# Reshaping a nanobody against a phage terminase small subunit

The target is a P27 family phage terminase small subunit from bacteria. Its site combines the stretch from Glu22 to His29 with a helix end and loop at Glu85 to Ala87.

Target sequence: MVKAPQYLRPETRRWWRQVVAEYDLEPHHLRLLTLAAEVWDRYQAARATLDELGLTYEYKGRPHARPEVAIERDSRLAFARLLRELALDVEAPAESRPPMIGGRRER

Starting nanobody: EVQLVESGGGLVQTGDSLRLSCAASGSLDGDPIFAWFRQAPGKQRELVARVSSMGVKRYADFAKVRFTISRDTAKQTVYLQMSSLRPEDTAVYYCAVEDGSTTYWGQGTQVTVSS

A model of the two together, with the target as the first chain:
């Protein structure tokens, strides 16, 4: 029995275990699934920072995008790609905050 | 257009094994997902197993122990190996392939398991 990596967030570990229980995955599929789980947690962390601090910061009187803007976008897109590559018919892991889910379902 | 040709069904006894085959003719462009479904009389069609182009497999609970899905990518063929067959496995077994937004179905093959 394979175990979800302990460094994943609890909701993401639950999701990882649900996928492994429902699908018959070979080791190389498991590596990709784990990467998807890691990318999801990275996305959540970046989104949390942006929610708290906003999309920009000021440097020398000019606004600049926070690095988390690119991290959020890239992580979100990578997660969607990994799910598509694995052909998984599953929902994303539960989010750590209660967002306006109805308007951002695919997201 | 894709057509699916199923074979391997028949009448067997409880405890027997049976191997179903499904060959796809025509061009499959995307990352096709092959699946087996079954439908017993008076029941709704249900998933038995599916396998993606990467080899990711999913089984219905009743199939996890006794059935194995596999594919031969070179021949565009999918198989369902059924072991320890029971009378409740009696159904018409359908092959399906999902290619992009289009799903193609075979005509089905009857599997009958006698006690």
């Amino acid at each position: 029995m394979v175990k979800a990596p302990q460094y994943l967030r609890p909701e993401t570990r639950r999701w990882w275990r649900q996928v492994v229980a429902e699908y018959d995955l070979e080791p190389h599929h498991l590596r990709l699934l784990t990467l998807a789980a890691e990318v999801w947690d990275r996305y959540q962390a970046a989104r949390a920072t942006l929610d708290e601090l906003g999309l920009t910061y000021e440097y020398k009187g000019r606004p600049h995008a926070r690095p988390e803007v690119a991290i959020e976008r890239d992580s979100r897109l990578a997660f969607a790609r990994l799910l598509r590559e694995l052909a998984l018919d599953v929902e994303a892991p539960a989010e750590s905050r209660p967002p306006m889910i109805g308007g951002r379902r695919e997201r | 257009e894709v057509q699916l040709v199923e074979s391997g069904g028949g009448l067997v006894q409880t405890g027997d094994s049976l191997r179903l085959s499904c060959a796809a003719s025509g061009s499959l462009d995307g990352d096709p997902i092959f699946a087996w479904f079954r439908q017993a009389p008076g029941k709704q069609r249900e998933l038995v197993a599916r396998v993606s182009s990467m080899g990711v497999k999913r089984y219905a609970d009743f199939a996890k122990v006794r059935f194995t899905i596999s594919r031969d990518t070179a021949k565009q063929t999918v198989y369902l190996q059924m072991s320890s067959l029971r009378p409740e496995d009696t159904a018409v077994y359908y092959c399906a392939v999902e290619d992009g937004s289009t799903t193609y179905w075979g005509q089905g093959t009857q599997v009958t398991v006698s006690s």

Numbering is sequential along each chain and follows no antibody scheme. Of the nanobody's binding loops, CDR1 to CDR3, CDR2 supplies most of the initial contact. All structures and outcomes here are computed predictions, not measurements. Each variant is built from and compared with the incumbent, the best design so far, and its changes carry forward only if it takes that place.

## Arginine 50 to valine, lysine 57 to tyrosine

What happens when CDR2 gives up two positive charges? The variant ranks lower and cannot be placed reliably on the target. Valine cannot reproduce Arg50's hydrogen bond to the backbone of target Ala87. Lys57 bonds to target Asp24 backbone to backbone, so its side chain may matter less.

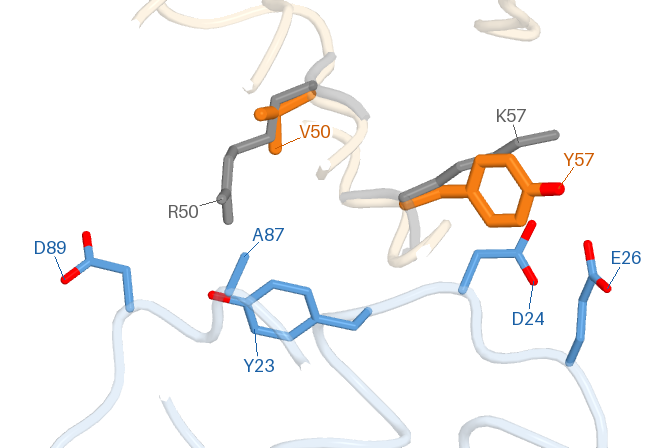
Valine 50 and tyrosine 57 on the earlier pose near target Ala87 and Asp24, with old side chains gray, new ones orange and target residues blue. These views use one predicted model apiece and draw its polar contacts as dashes; the text goes by what most predictions agree on, which may be fewer bonds.

## Serine 52 to glutamine, valine 56 to proline, arginine 58 to lysine

How does this CDR2 combination fare? It is expected to reduce affinity, and its placement is uncertain. Val56 nestles against target Tyr23, Leu25, His29 and Leu86, and proline may distort the backbone supporting that fit.

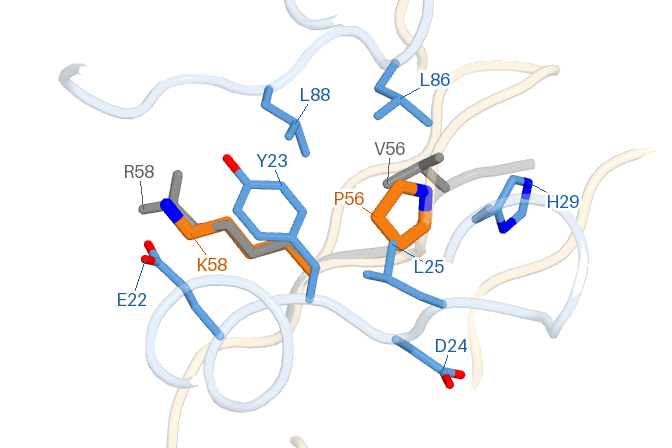
Proline 56 and lysine 58 on the earlier pose near target Glu22, Tyr23 and Leu25.

## Arginine 50 to valine, serine 52 to threonine

Do short, branched side chains suit CDR2 here? The calculation disfavors them and settles on no clear arrangement. Arg50's bond to target Ala87 is again sacrificed, while threonine adds bulk where Ser52 only grazes target Leu86 and Ala87.

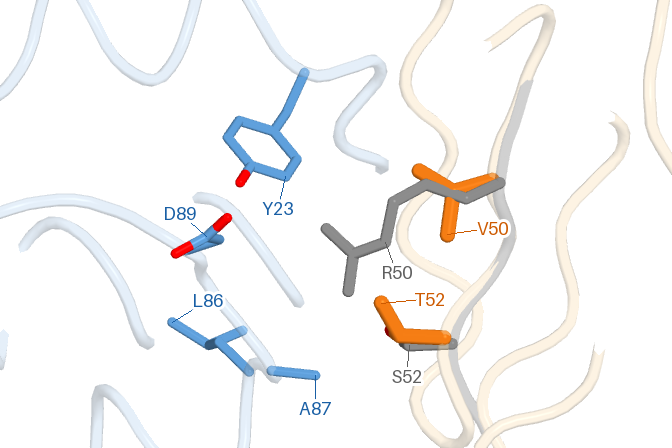
Valine 50 and threonine 52 on the earlier pose near target Leu86 and Ala87.

## Methionine 54 to isoleucine, valine 56 to methionine

Are CDR2's hydrophobic residues interchangeable? This pair ranks lower, without a dependable complex. Met54 rests against target Glu85 and Leu86, and Val56 also meets Leu86. Both replacements remain hydrophobic, which suggests that shape matters.

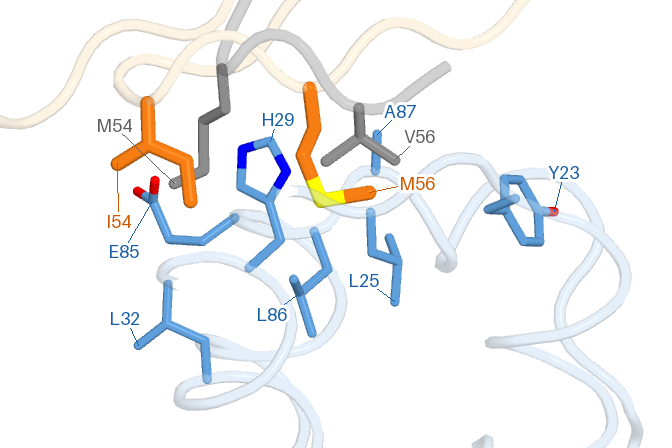
Isoleucine 54 and methionine 56 near target Tyr23, His29 and Leu86.

## Lysine 57 to isoleucine, arginine 58 to tyrosine

What if the end of CDR2 becomes uncharged? Predicted affinity falls, and the binding geometry is unresolved. Arg58 lies against target Glu22 and Tyr23 and forms a salt bridge with the glutamate, a pairing tyrosine cannot supply.

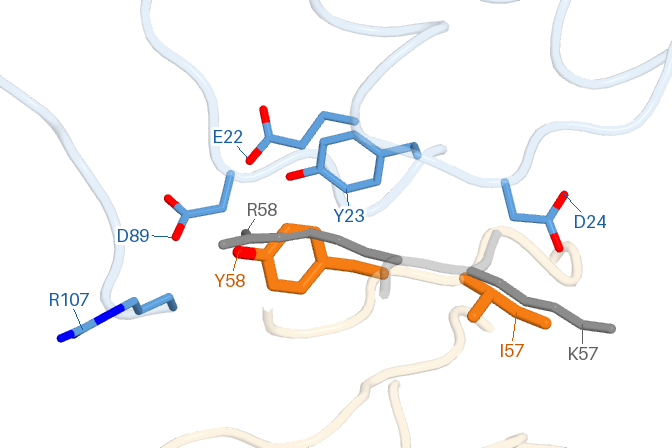
Isoleucine 57 and tyrosine 58 near target Glu22, Tyr23 and Asp24.

## Arginine 50 to glutamate, serine 52 to aspartate, glycine 55 to histidine

How does a more acidic CDR2 perform? It is disfavored, with no trustworthy placement. The arginine that bonds to target Ala87 disappears, and the new acids may repel an already acidic site. Histidine also adds bulk where Gly55 skims target Asp24 and His29.

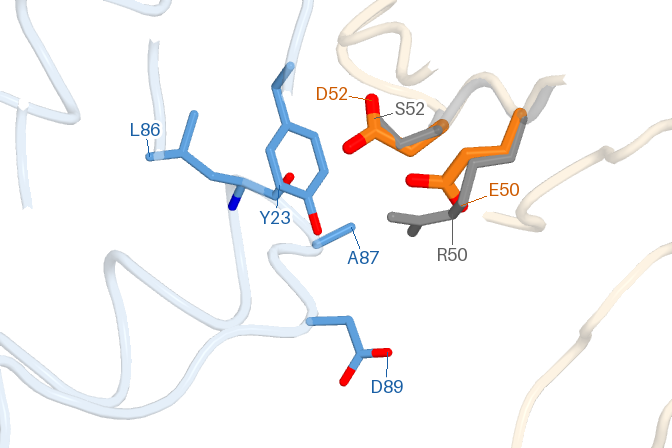
Glutamate 50 and aspartate 52 on the earlier pose near target Ala87 and Asp89.

## Isoleucine 33 to threonine, arginine 50 to isoleucine, tyrosine 59 to aspartate

What follows from changing CDR1 and CDR2 together? The variant ranks lower and docks ambiguously. Ile33 and Arg50 both contact target Ala87, so that region probably loses support. Aspartate also introduces negative charge where Tyr59 brushes target Glu22 and Asp24.

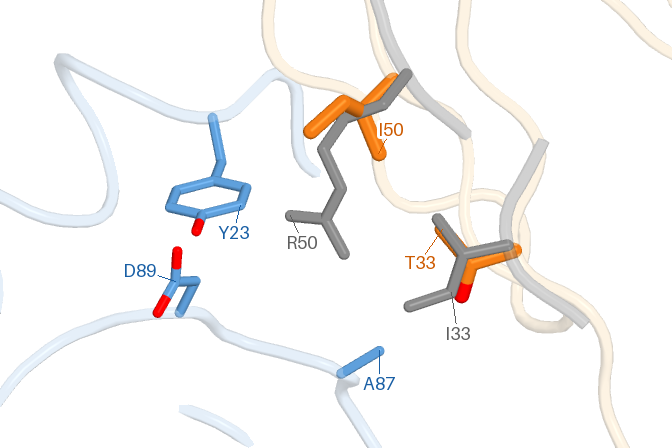
Threonine 33 and isoleucine 50 on the earlier pose near target Tyr23 and Ala87.

## Glutamate 98 to phenylalanine, glycine 100 to proline

What do two rings do in CDR3? They are expected to enhance affinity, and this variant becomes the incumbent. Neither old residue touches the target consistently. Now Phe98 lies against target Val90, Ala92 and Pro93, a nonpolar patch suited to an aromatic ring, while Pro100 meets target Arg84 and Val90.

The nanobody also shifts. Its Ile33 reaches target Val90, its Arg50 bonds to that residue's backbone, and its framework Phe37 meets target Pro93. The broader interface plausibly explains the gain, though neither change is tested alone.

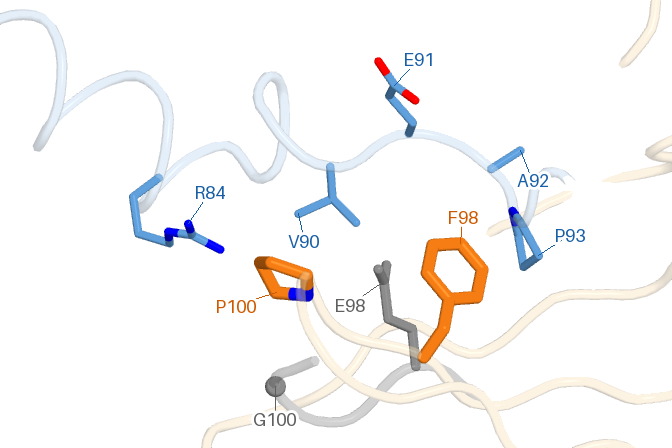
Phenylalanine 98 and proline 100 near target Arg84, Val90 and Pro93, with the old binder laid onto the new pose.

## Arginine 58 to alanine, proline 100 to asparagine

What comes of trimming CDR2 and loosening CDR3? The variant ranks far lower, with no reliable complex. Arg58 contacts target Glu22 and Tyr23, and Pro100 contacts target Arg84 and Val90, so two separate supports may weaken at once.

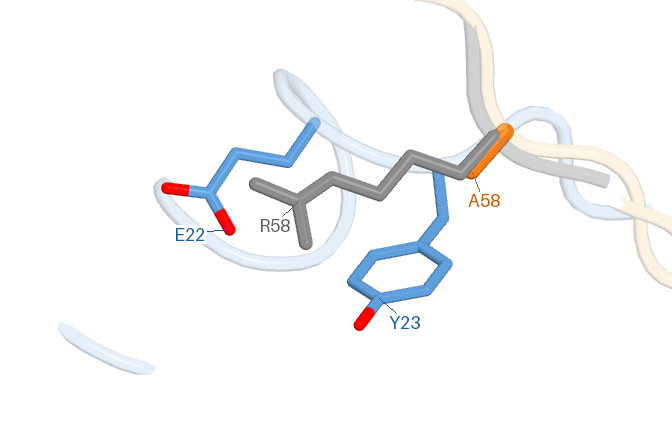
Alanine 58 on the earlier pose near target Glu22 and Tyr23.

## Aspartate 31 to valine, isoleucine 33 to valine

How do two valines fare in CDR1? The calculation favors them, and both join the incumbent. Unlike Asp31, which has no lasting contact, Val31 leans on target Glu85 and bonds through its backbone to target Arg84. Removing an acid near Glu85 may allow this approach. The shorter Val33 only grazes target Ala87 and Val90, where isoleucine sat more snugly.

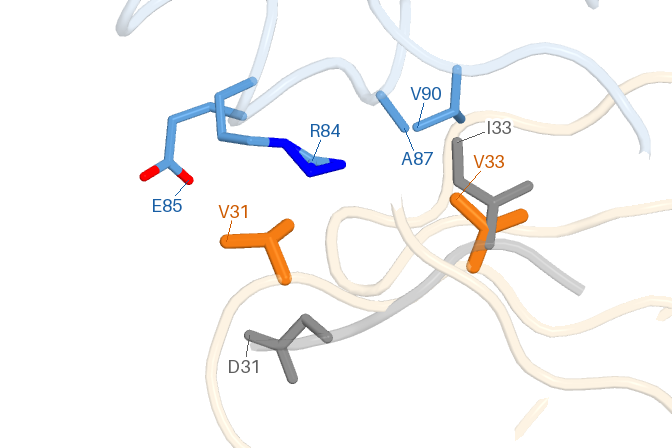
Valines 31 and 33 near target Arg84, Glu85, Ala87 and Val90.

## Valine 33 to proline, arginine 50 to valine, serine 101 to alanine

What about one change in each loop? Predicted affinity drops sharply, and placement becomes uncertain. Val33 and Ser101 touch the target only lightly, so losing Arg50's bond to target Ala87 is a likely cost, although proline could also bend CDR1.

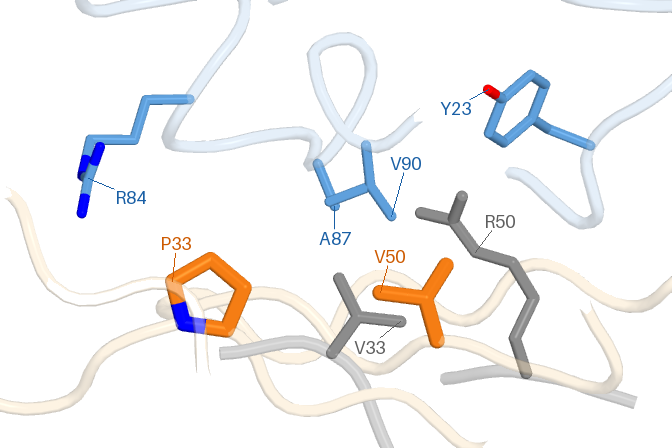
Proline 33 and valine 50 near target Ala87 and Val90.

## Phenylalanine 34 to methionine, arginine 58 to lysine

Do conservative changes in CDR1 and CDR2 register? The variant ranks about the same, so the incumbent stays. Neither residue at 34 holds a target contact. Lys58 keeps target Tyr23 but not Glu22, and the nanobody shifts, losing Val31's bond to target Arg84. These losses do not explain the level outcome.

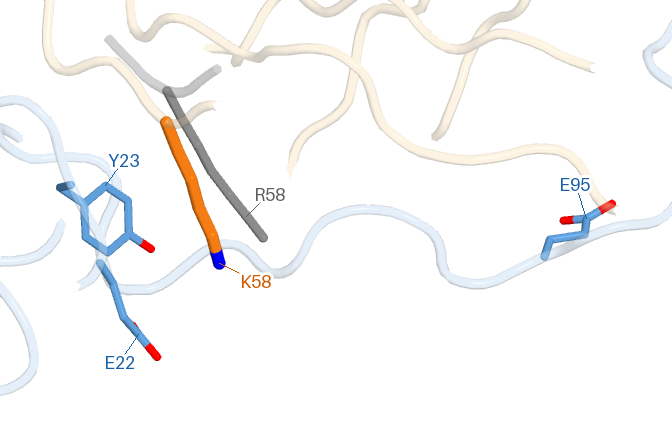
Lysine 58 near target Glu22 and Tyr23.

## Glycine 30 to aspartate, valine 31 to arginine

Does CDR1 suit a pair of opposite charges? The pair is expected to reduce affinity. Arg31 gains a salt bridge with target Glu85 but sits near positive target Arg84, and Pro100 loses its contact with that arginine. Repulsion may outweigh the bridge. Position 30 still has no steady partner.

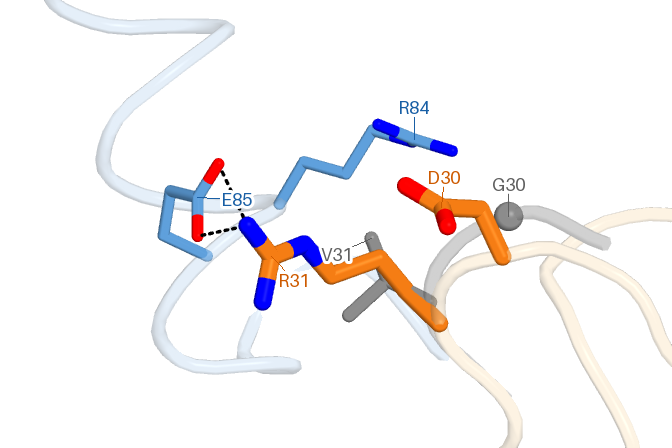
Aspartate 30 and arginine 31 near target Arg84 and Glu85.

## Valine 31 to isoleucine, arginine 58 to tyrosine, serine 101 to aspartate

How does this set across all three loops rank? It falls far below the incumbent, with unresolved geometry. Isoleucine may crowd Val31's place beside target Arg84 and Glu85, while tyrosine again removes positive charge next to target Glu22.

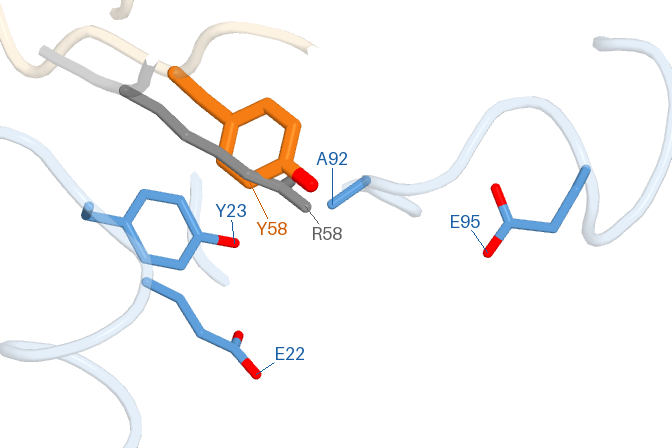
Tyrosine 58 near target Glu22 and Tyr23.

## Arginine 50 to valine, serine 52 to tryptophan, arginine 58 to isoleucine

What if CDR2 turns much more hydrophobic? The calculation strongly disfavors this and finds no convincing fit. The arginines serving target Ala87, Glu22 and Tyr23 are gone, and tryptophan may be too large for serine's place beside target Leu86.

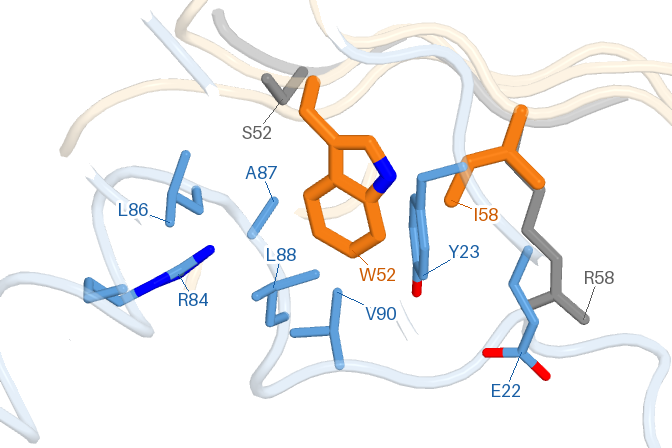
Tryptophan 52 and isoleucine 58 on the earlier pose near target Glu22, Tyr23 and Leu86.

## Arginine 58 to lysine, proline 100 to glycine

What happens when lysine in CDR2 accompanies CDR3's original glycine? The variant ranks far lower. Lys58 forms a salt bridge with target Glu22 and Arg50 gains a bond to target Tyr23, but Gly100 gives up proline's contacts with target Arg84 and Val90. The nanobody shifts, and Val31's bond to Arg84 disappears. Since lysine is tolerated alongside methionine 34, losing proline is the likelier cause.

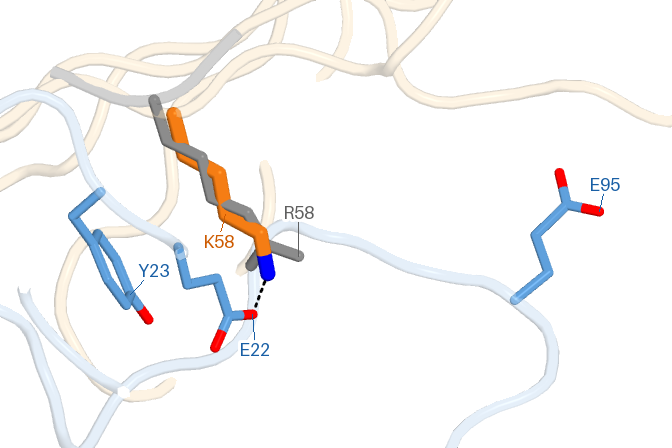
Lysine 58 near target Glu22, Tyr23 and Glu95.

## Proline 32 to asparagine, serine 52 to alanine, arginine 58 to lysine

And if lysine comes with these CDR1 and CDR2 changes? The trio is expected to enhance affinity greatly and enters the incumbent. Lys58 keeps arginine's contacts with target Glu22 and Tyr23 and adds a salt bridge to Glu22. Ala52, like serine, only brushes the target, and position 32 has no steady contact before or after. The bridge also appears in the previous variant, so contacts alone do not explain so large a gain.

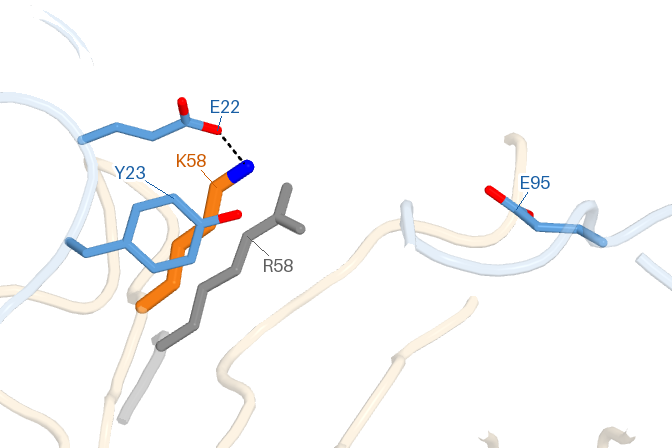
Lysine 58 shown with target Glu22 and Tyr23.

## Asparagine 32 to serine, glycine 55 to proline, aspartate 99 to threonine

Can loop positions with little contact change freely? This variant is strongly disfavored and lacks a credible placement. Gly55 merely skims target His29, as Asp99 does target Arg84 and Val90. Loop shape may be responsible, since proline forbids many backbone angles that glycine allows.

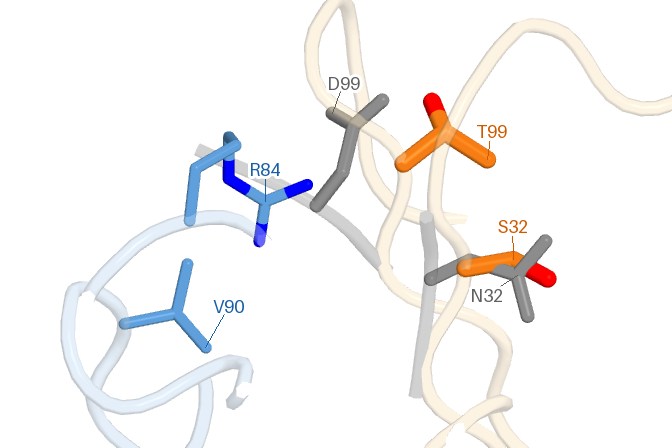
Serine 32 and threonine 99 on the earlier pose with target Arg84 and Val90.

## Threonine 103 to isoleucine, tyrosine 104 to lysine

How sensitive is the end of CDR3? Predicted affinity is essentially unchanged, and the incumbent remains. Ile103 meets target Pro93 as threonine does, and position 104 stays unengaged. The nanobody's Leu47 gains contact with target Ala92 without evident benefit.

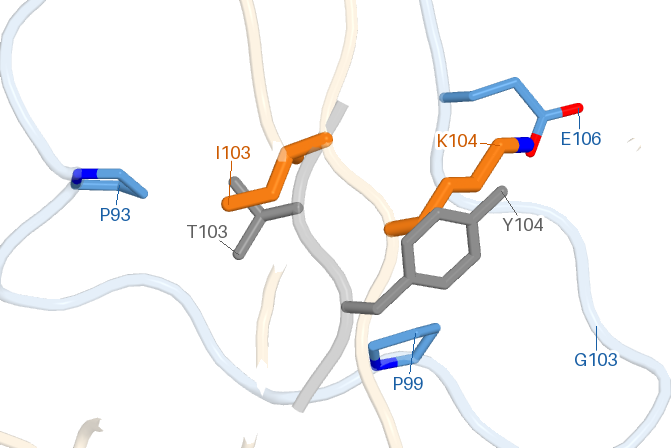
Isoleucine 103 and lysine 104 with target Pro93 and Pro99.

## What this target wants from a binder

The best design carries Val31, Asn32, Val33, Ala52, Lys58, Phe98 and Pro100. It ranks far higher than the start, and its interface is predicted with confidence.

Final nanobody: EVQLVESGGGLVQTGDSLRLSCAASGSLDGVNVFAWFRQAPGKQRELVARVASMGVKKYADFAKVRFTISRDTAKQTVYLQMSSLRPEDTAVYYCAVFDPSTTYWGQGTQVTVSS

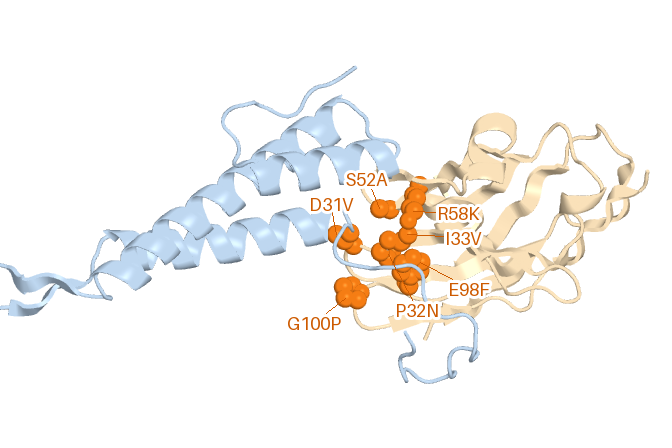
The final complex, with the target pale blue, the binder pale orange and side chains that differ from the start as orange spheres.

In CDR2, the predictions favor Arg50 bonding to the backbone of target Ala87 and Val90, Met54 and Val56 fitting around target His29, and the backbone of position 57 pairing with target Asp24. They also favor a small residue at 52 and a positive one at 58, beside target Glu22.

Elsewhere they favor nonpolar contact: Phe98 on target Val90, Ala92 and Pro93, with Val31 and Pro100 against target Arg84. The nanobody's Phe37, Thr103 and Trp105 gather around target Pro93, while its Arg45 bonds to the backbone of target Glu95.

The calculations argue against replacing Arg50, removing the charge at 58, placing arginine at 31, giving up Pro100, or introducing proline at 33, 55 or 56. Each of these warnings is inferred from changes made in combination.